Side-chain replacements in a nanobody against an acyl carrier protein

The starting design is a 124-residue nanobody whose binding loops rest against a largely helical face of an acyl carrier protein from Actinomycetota.

Target: MTTVAEPAQLHDLIADVLDLDPGTVTDADTPATLPAWTSLRHLQLVVTLEEVYAVSFAYEEVRDVPSIGFLRDLLRGKGAAV

Starting design: QVQLVESGGGLVQAGGSLRLSCAASGRTFSLKAMGWFRQAPGKEREFVAAIYVRLGNTYYADSVKGRFTISRDNAKNTVYLQMNSLKPEDTAVYYCAAMSQYFSARTEEEYDYWGQGTQVTVSS

In silico complex, binder last:
Amino acid sequence: MTTVAEPAQLHDLIADVLDLDPGTVTDADTPATLPAWTSLRHLQLVVTLEEVYAVSFAYEEVRDVPSIGFLRDLLRGKGAAV
Amino acid sequence: QVQLVESGGGLVQAGGSLRLSCAASGRTFSLKAMGWFRQAPGKEREFVAAIYVRLGNTYYADSVKGRFTISRDNAKNTVYLQMNSLKPEDTAVYYCAAMSQYFSARTEEEYDYWGQGTQVTVSS
């Protein structure tokens, strides 16, 4: 398991929100590949990302998230160091 | 379930410091955030500070920012609120709270578990 200060910090946050073990998610993962990524957990993920990275998402930006890699790119576009 | 016990409250002079502790017991591995709220006589309970216990991120009300610090010890089941430069306006009952699902750490309604509270009185 990488530390919180490593490049995988976003992955560990997402895994924790989804109640998955550390190191089990990748940028290629999607709501289809992670059954734990339910509608409720999606809301929790969005709220947590906003809090942790001090960003705001428009509904349209996060309504349909195709992958974790998409979220990383979106966060980078908002100035988050991910 | 989870039980929360606050300690460390008391009487302190304005400008002084006080450290509150909140010990969690029970199913503590499920906790995502812990925080402090306060209620002064005749006022609504208000957010003071919170920490996402696994992620380490902290949040503060504007009224305490720069004066109060929330932290977690190595045991992971206890959080602290270091209160410096205390003012009479900080006089309140301070409640520890914990949240078992990831929601906004600043939103009182999302917290599942609450302590009985500890009185902090700041004399002028």

All structures here are modelled, so every effect on binding is a prediction, not a measurement. Residues are numbered sequentially along each chain, not by an antibody scheme.

The binder's CDR2 and CDR3 loops cover a nonpolar patch formed by target Leu13, Val17, Thr48 and Val52. Around it, binder Lys32, Arg54 and Arg106 form salt bridges with target Asp19, Asp16 and Glu51, respectively. Each variant is built on and compared with the working design, the best so far.

In CDR1, binder Lys32 pairs with target Asp19, while Tyr52 in CDR2 lies against target Glu51 and Val52. What do Lys32Arg and Tyr52Asp do together?

Result: Predicted affinity falls sharply, and no reliable pose emerges. Arginine preserves the charge, so the likelier cause is trading a ring for a carboxylate beside target Glu51, though neither replacement is isolated.

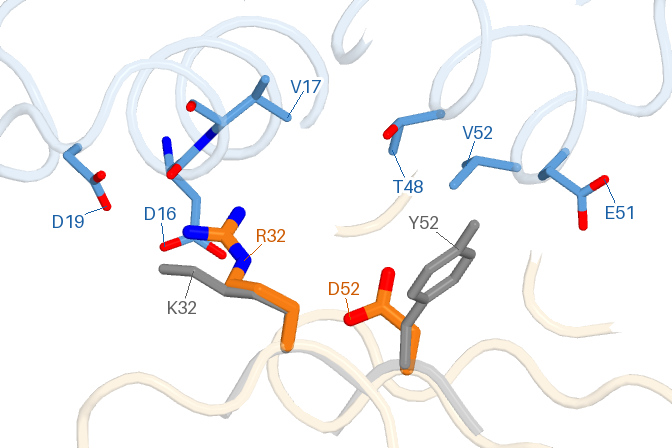
Lys32Arg and Tyr52Asp overlaid on the earlier pose near target Asp19, Glu51 and Val52, with old side chains gray, new ones orange and target residues blue. Here and below, any dashes link polar atoms that lie close in one sampled model; only those that persist from model to model count as bonds in the text.

Binder Tyr102 in CDR3 hydrogen-bonds to target Asp16 and touches Asp16, Val17 and Thr48. How does Tyr102Leu fare?

Result: The variant is predicted to bind worse. Leucine still meets target Asp16 and Val17 but gives up the hydrogen bond and Thr48. Those losses apparently outweigh new bonds from binder Tyr52 and Ala105 to target Glu51.

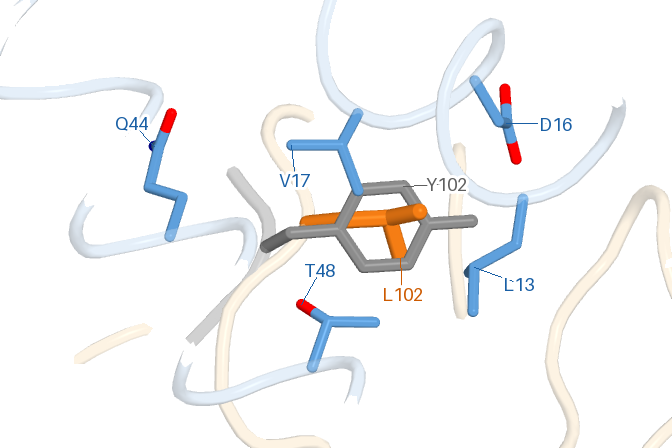
Tyr102Leu beside target Asp16, Val17 and Thr48.

The ring of binder Tyr52 rests on target Glu51 and Val52. What follows from Tyr52Met?

Result: The predicted effect is strongly negative, leaving the binder's placement uncertain. Hydrophobicity alone seems insufficient here, perhaps because a flexible chain cannot reproduce a broad, rigid ring.

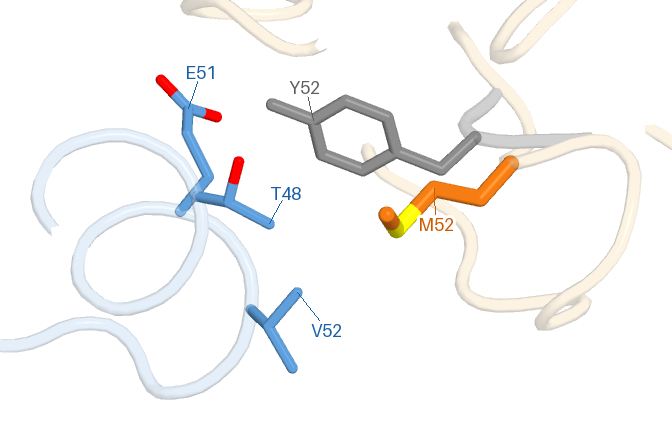
Tyr52Met beside target Thr48, Glu51 and Val52.

Binder Tyr59, also in CDR2, joins Tyr52 against target Glu51 and hydrogen-bonds to that glutamate's backbone. What happens with Tyr52Ser and Tyr59Arg?

Result: Predicted affinity decreases greatly, with no dependable pose. Arginine could in principle pair with the glutamate, but losing both rings probably removes too much packing.

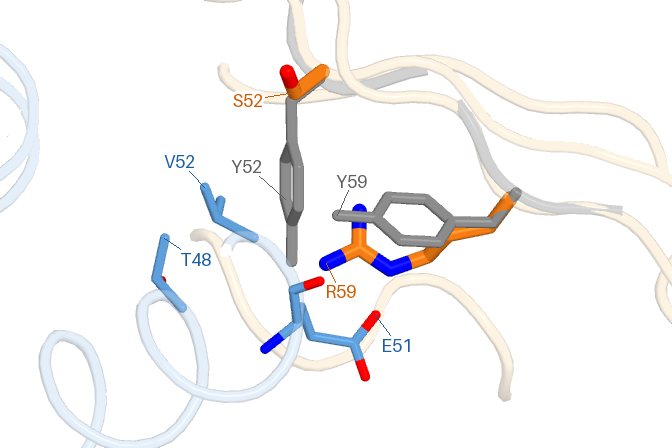
Tyr52Ser and Tyr59Arg overlaid on the earlier pose near target Thr48, Glu51 and Val52.

Binder Ser104 in CDR3 hydrogen-bonds to target Glu51. What is the effect of Ser104Asn?

Result: This variant is predicted to bind far worse, and its contacts cannot be assigned. Asparagine can also donate a hydrogen bond, so its extra bulk is a plausible cause.

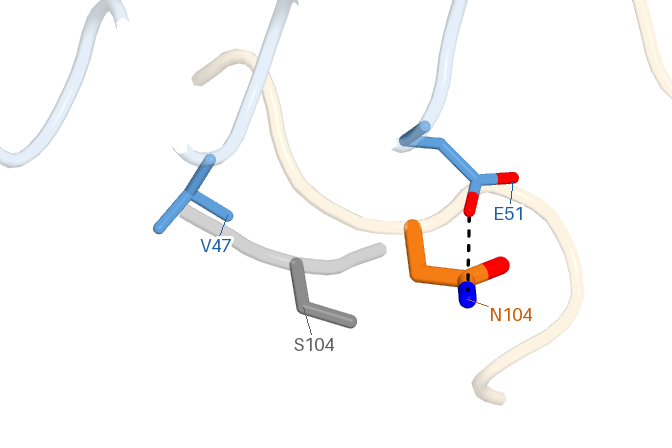
Ser104Asn beside target Val47 and Glu51.

Binder Arg54 in CDR2 forms a salt bridge with target Asp16, to which binder Tyr102 also bonds. How do Arg54Tyr and Tyr102Trp fare?

Result: Predicted affinity drops steeply, and no convincing complex forms. The pair removes both the charge and the hydroxyl that served target Asp16, and either loss could matter.

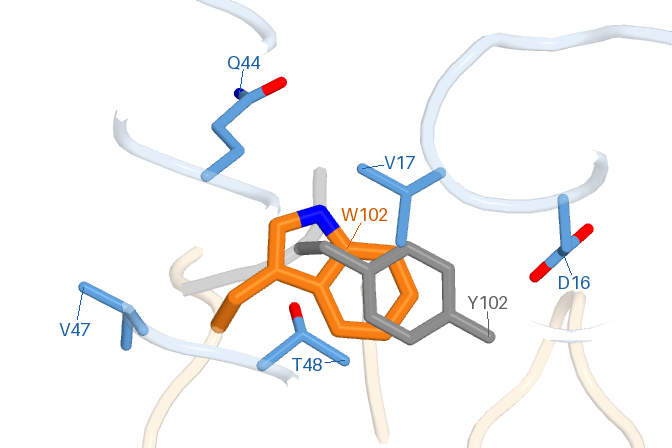
Tyr102Trp near target Asp16, Val17 and Thr48.

Binder Tyr59 bonds to the backbone of target Glu51, and Phe103 in CDR3 leans on target Gln44. What do Tyr59Phe and Phe103Asn do?

Result: Predicted affinity rises, and this becomes the working design. Phe59 loses the hydrogen bond but lies against both target Glu51 and Val52, while Asn103 only grazes that helix. Binder Tyr52 gains target Thr48, and binder Leu55 gains target Asp12. The loops may settle better, but neither replacement can be credited alone.

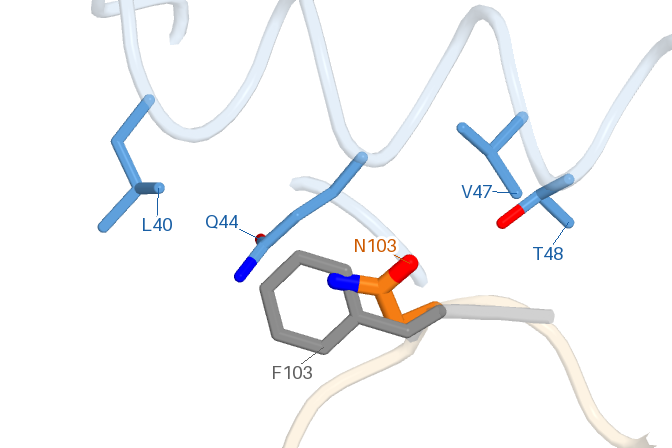
Phe103Asn near target Gln44, Val47 and Thr48.

Binder Leu55 in CDR2 now nestles against target Asp12 and Leu13. What does Leu55Tyr change?

Result: The predicted effect is large and negative. Tyrosine touches target Ala8 and Leu13 and bonds to Asp16, but the pose shifts and binder Lys32 loses its salt bridge to target Asp19. The larger ring may fit only by displacing the binder.

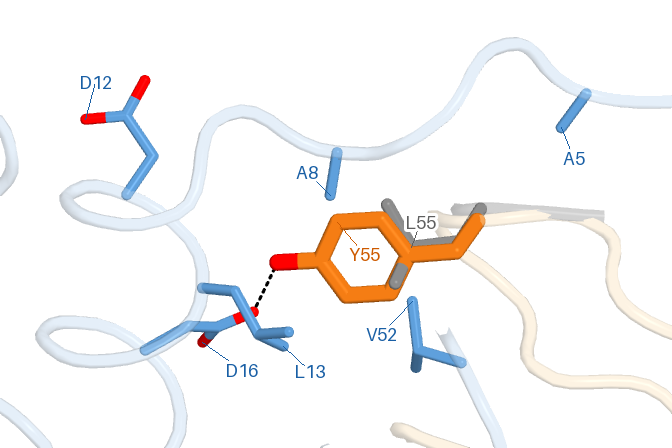
Leu55Tyr near target Ala8, Leu13 and Asp16, with the old binder overlaid on the new pose.

In this working design, binder Tyr102 bonds to target Asp16 and touches Asp16 and Val17. How does Tyr102Leu fare in this setting?

Result: Predicted affinity is about unchanged, and tyrosine stays. Leucine keeps the packing without the hydrogen bond. This time there is no contact with target Thr48 to lose, which may explain the difference from before.

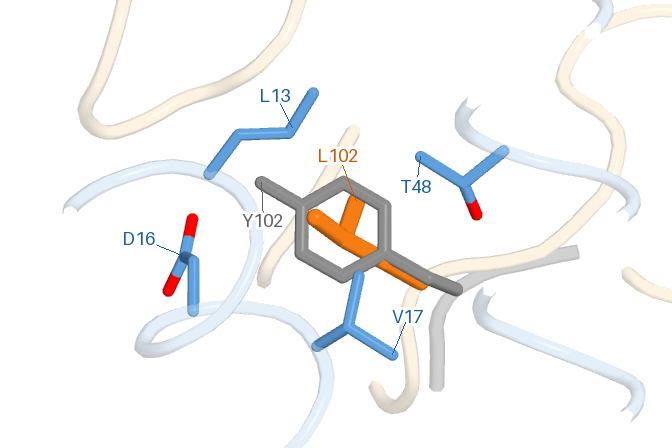
Tyr102Leu near target Leu13, Asp16 and Val17.

Binder Arg54 pairs with target Asp16, and the backbone of Ala105 in CDR3 bonds to target Glu51. What comes of Arg54Tyr with Ala105Gly?

Result: The variant is predicted to bind much worse and lacks a trustworthy pose. The lost salt bridge is again a suspect, although glycine may also loosen CDR3.

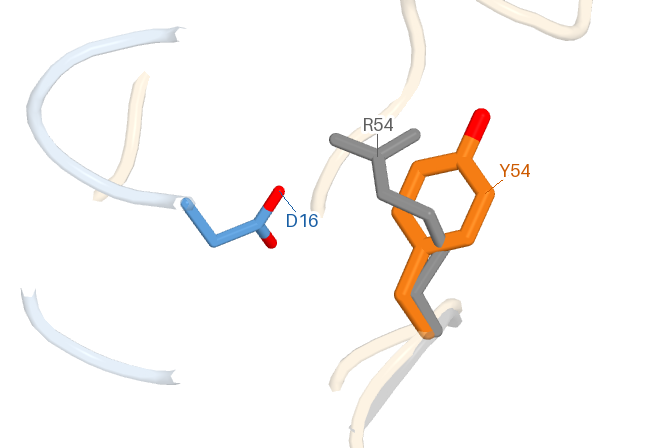
Arg54Tyr overlaid on the earlier pose beside target Asp16.

Binder Leu55 covers target Asp12 and Leu13, while binder Tyr102 covers target Asp16 and Val17. What about Leu55Tyr with Tyr102Val?

Result: Predicted affinity falls a long way, and the interface is unresolved. Leu55Tyr is very costly alone and could account for this, so valine's part is unknown.

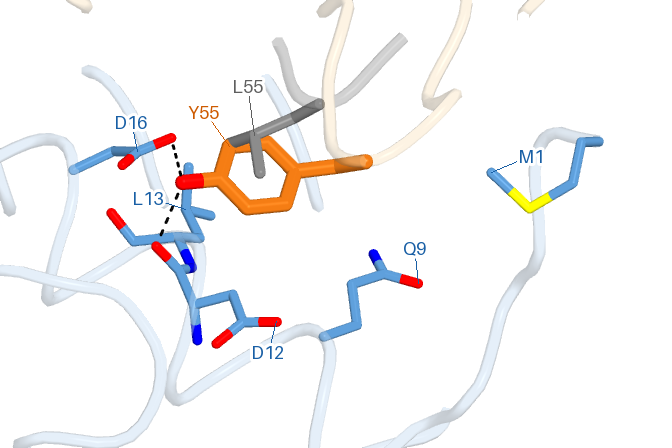
Leu55Tyr near target Asp12, Leu13 and Asp16.

The hydroxyls of binder Tyr102 and Ser104 bond to target Asp16 and Glu51, respectively. What happens with Tyr102Gln and Ser104His?

Result: The predicted effect is strongly negative. Gln102 touches target Val17 and Thr48, His104 touches target Val47 and Glu51, and neither keeps its hydrogen bond. A polar amide on the nonpolar patch and bulk at 104 may both contribute.

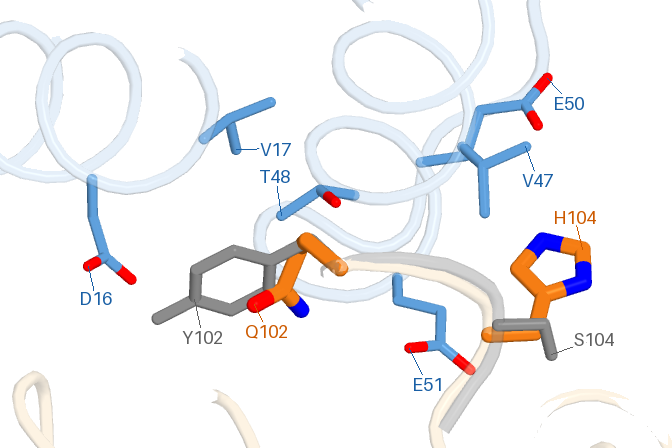
Tyr102Gln and Ser104His near target Val17, Val47, Thr48 and Glu51.

Binder Ser104 still bonds to target Glu51. What does Ser104Pro do?

Result: Predicted affinity decreases. Proline rests on target Val47 instead, and the binder shifts. Besides removing the hydroxyl, its ring constrains the backbone, which may distort the loop.

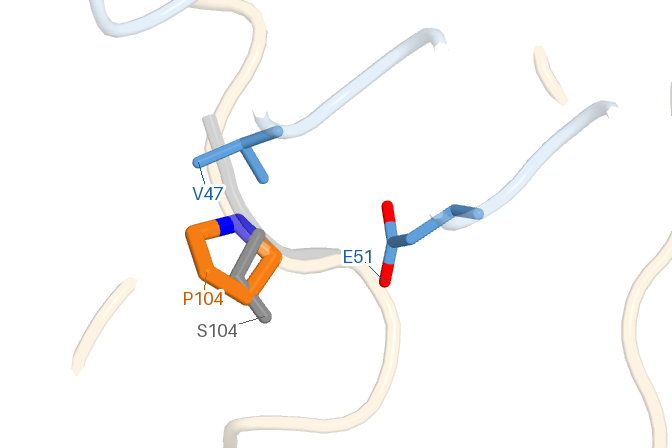
Ser104Pro beside target Val47 and Glu51.

Binder Gln101 in CDR3 hydrogen-bonds to target Gln44, as binder Ser104 does to target Glu51. How do Gln101Glu and Ser104Gly fare?

Result: The variant is predicted to bind better, and both replacements enter the working design. Glu101 keeps the bond to target Gln44, while Gly104 makes little contact. Binder Asn103 and Tyr52 gain bonds to target Gln44 and Glu51, respectively. Glutamate may benefit from nearby target Arg41, or glycine may ease crowding; their effects cannot be separated.

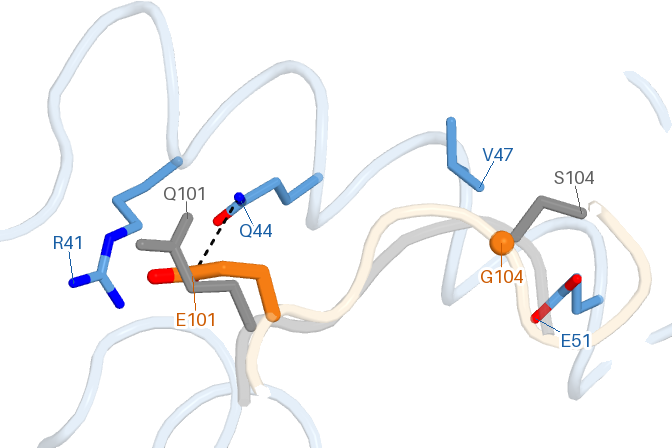
Gln101Glu and Ser104Gly near target Arg41, Gln44, Val47 and Glu51.

Binder Gly104 only brushes target Val47 and Glu51. What is the effect of Gly104Ala?

Result: Predicted affinity increases, and alanine is carried forward. It sits against target Glu51, and the pose shifts, bringing binder Leu55 onto target Ala8 and binder Asn57 onto target Val52. Binder Lys32 loses its bonds to target Asp16 and Asp19. A methyl group probably fills a small gap and steadies the loop.

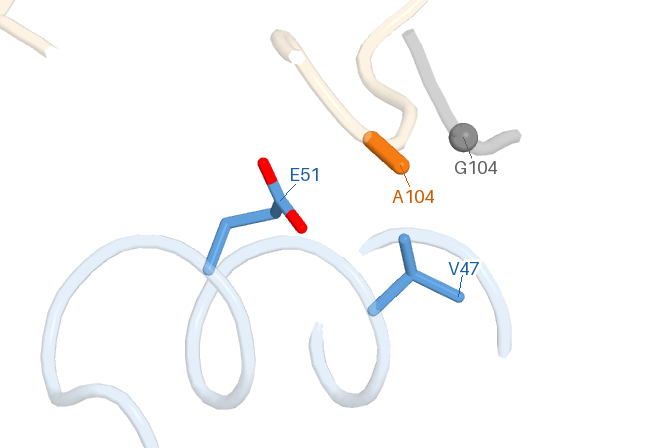
Gly104Ala beside target Val47 and Glu51.

Binder Tyr102 now bonds to target Asp16 and touches Asp16, Val17 and Thr48, while binder Ala104 meets target Glu51. What do Tyr102Trp and Ala104Pro do?

Result: Predicted affinity falls sharply, with no credible pose, so the working design stands. Proline was already unfavorable at 104, and tryptophan may be too large, though it is never tried alone.

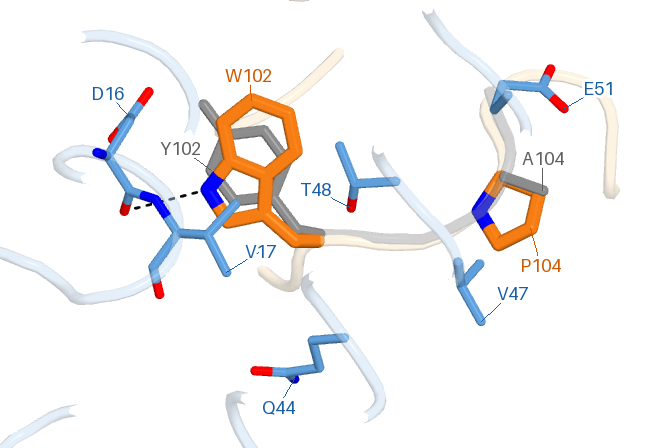
Tyr102Trp and Ala104Pro near target Asp16, Val17, Thr48 and Glu51.

The best design overall carries Tyr59Phe, Gln101Glu, Phe103Asn and Ser104Ala. It is predicted to bind far better than the start, with a confidently modelled interface.

Final design: QVQLVESGGGLVQAGGSLRLSCAASGRTFSLKAMGWFRQAPGKEREFVAAIYVRLGNTFYADSVKGRFTISRDNAKNTVYLQMNSLKPEDTAVYYCAAMSEYNAARTEEEYDYWGQGTQVTVSS

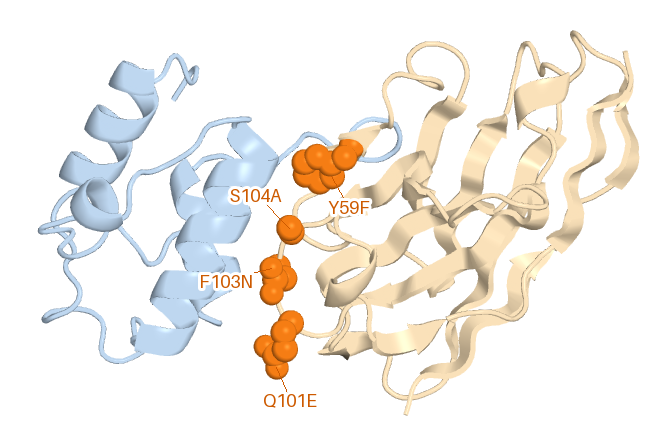
The final complex, with the target pale blue, the binder pale orange and side chains that differ from the start as orange spheres.

For this target, the predictions favor nonpolar packing bordered by partners for its acidic residues. Binder Tyr52 and Phe59 lay rings over target Glu51 and Val52, binder Leu55 covers target Leu13, and binder Tyr102 spans target Asp16, Val17 and Thr48, with leucine matching it in only one setting. Binder Arg54 and Arg106 pair with target Asp16 and Glu51, whereas the salt bridge from binder Lys32 appears dispensable.

In CDR3, the predictions favor a hydrogen-bond partner for target Gln44 at 101 and a small residue, preferably alanine, at 104, while 103 needs no ring. They argue against removing the ring at 52, putting tyrosine at 55, or placing proline or larger side chains at 104. Tyrosine at 54 and tryptophan at 102 also look unfavorable, though that evidence comes only from paired replacements.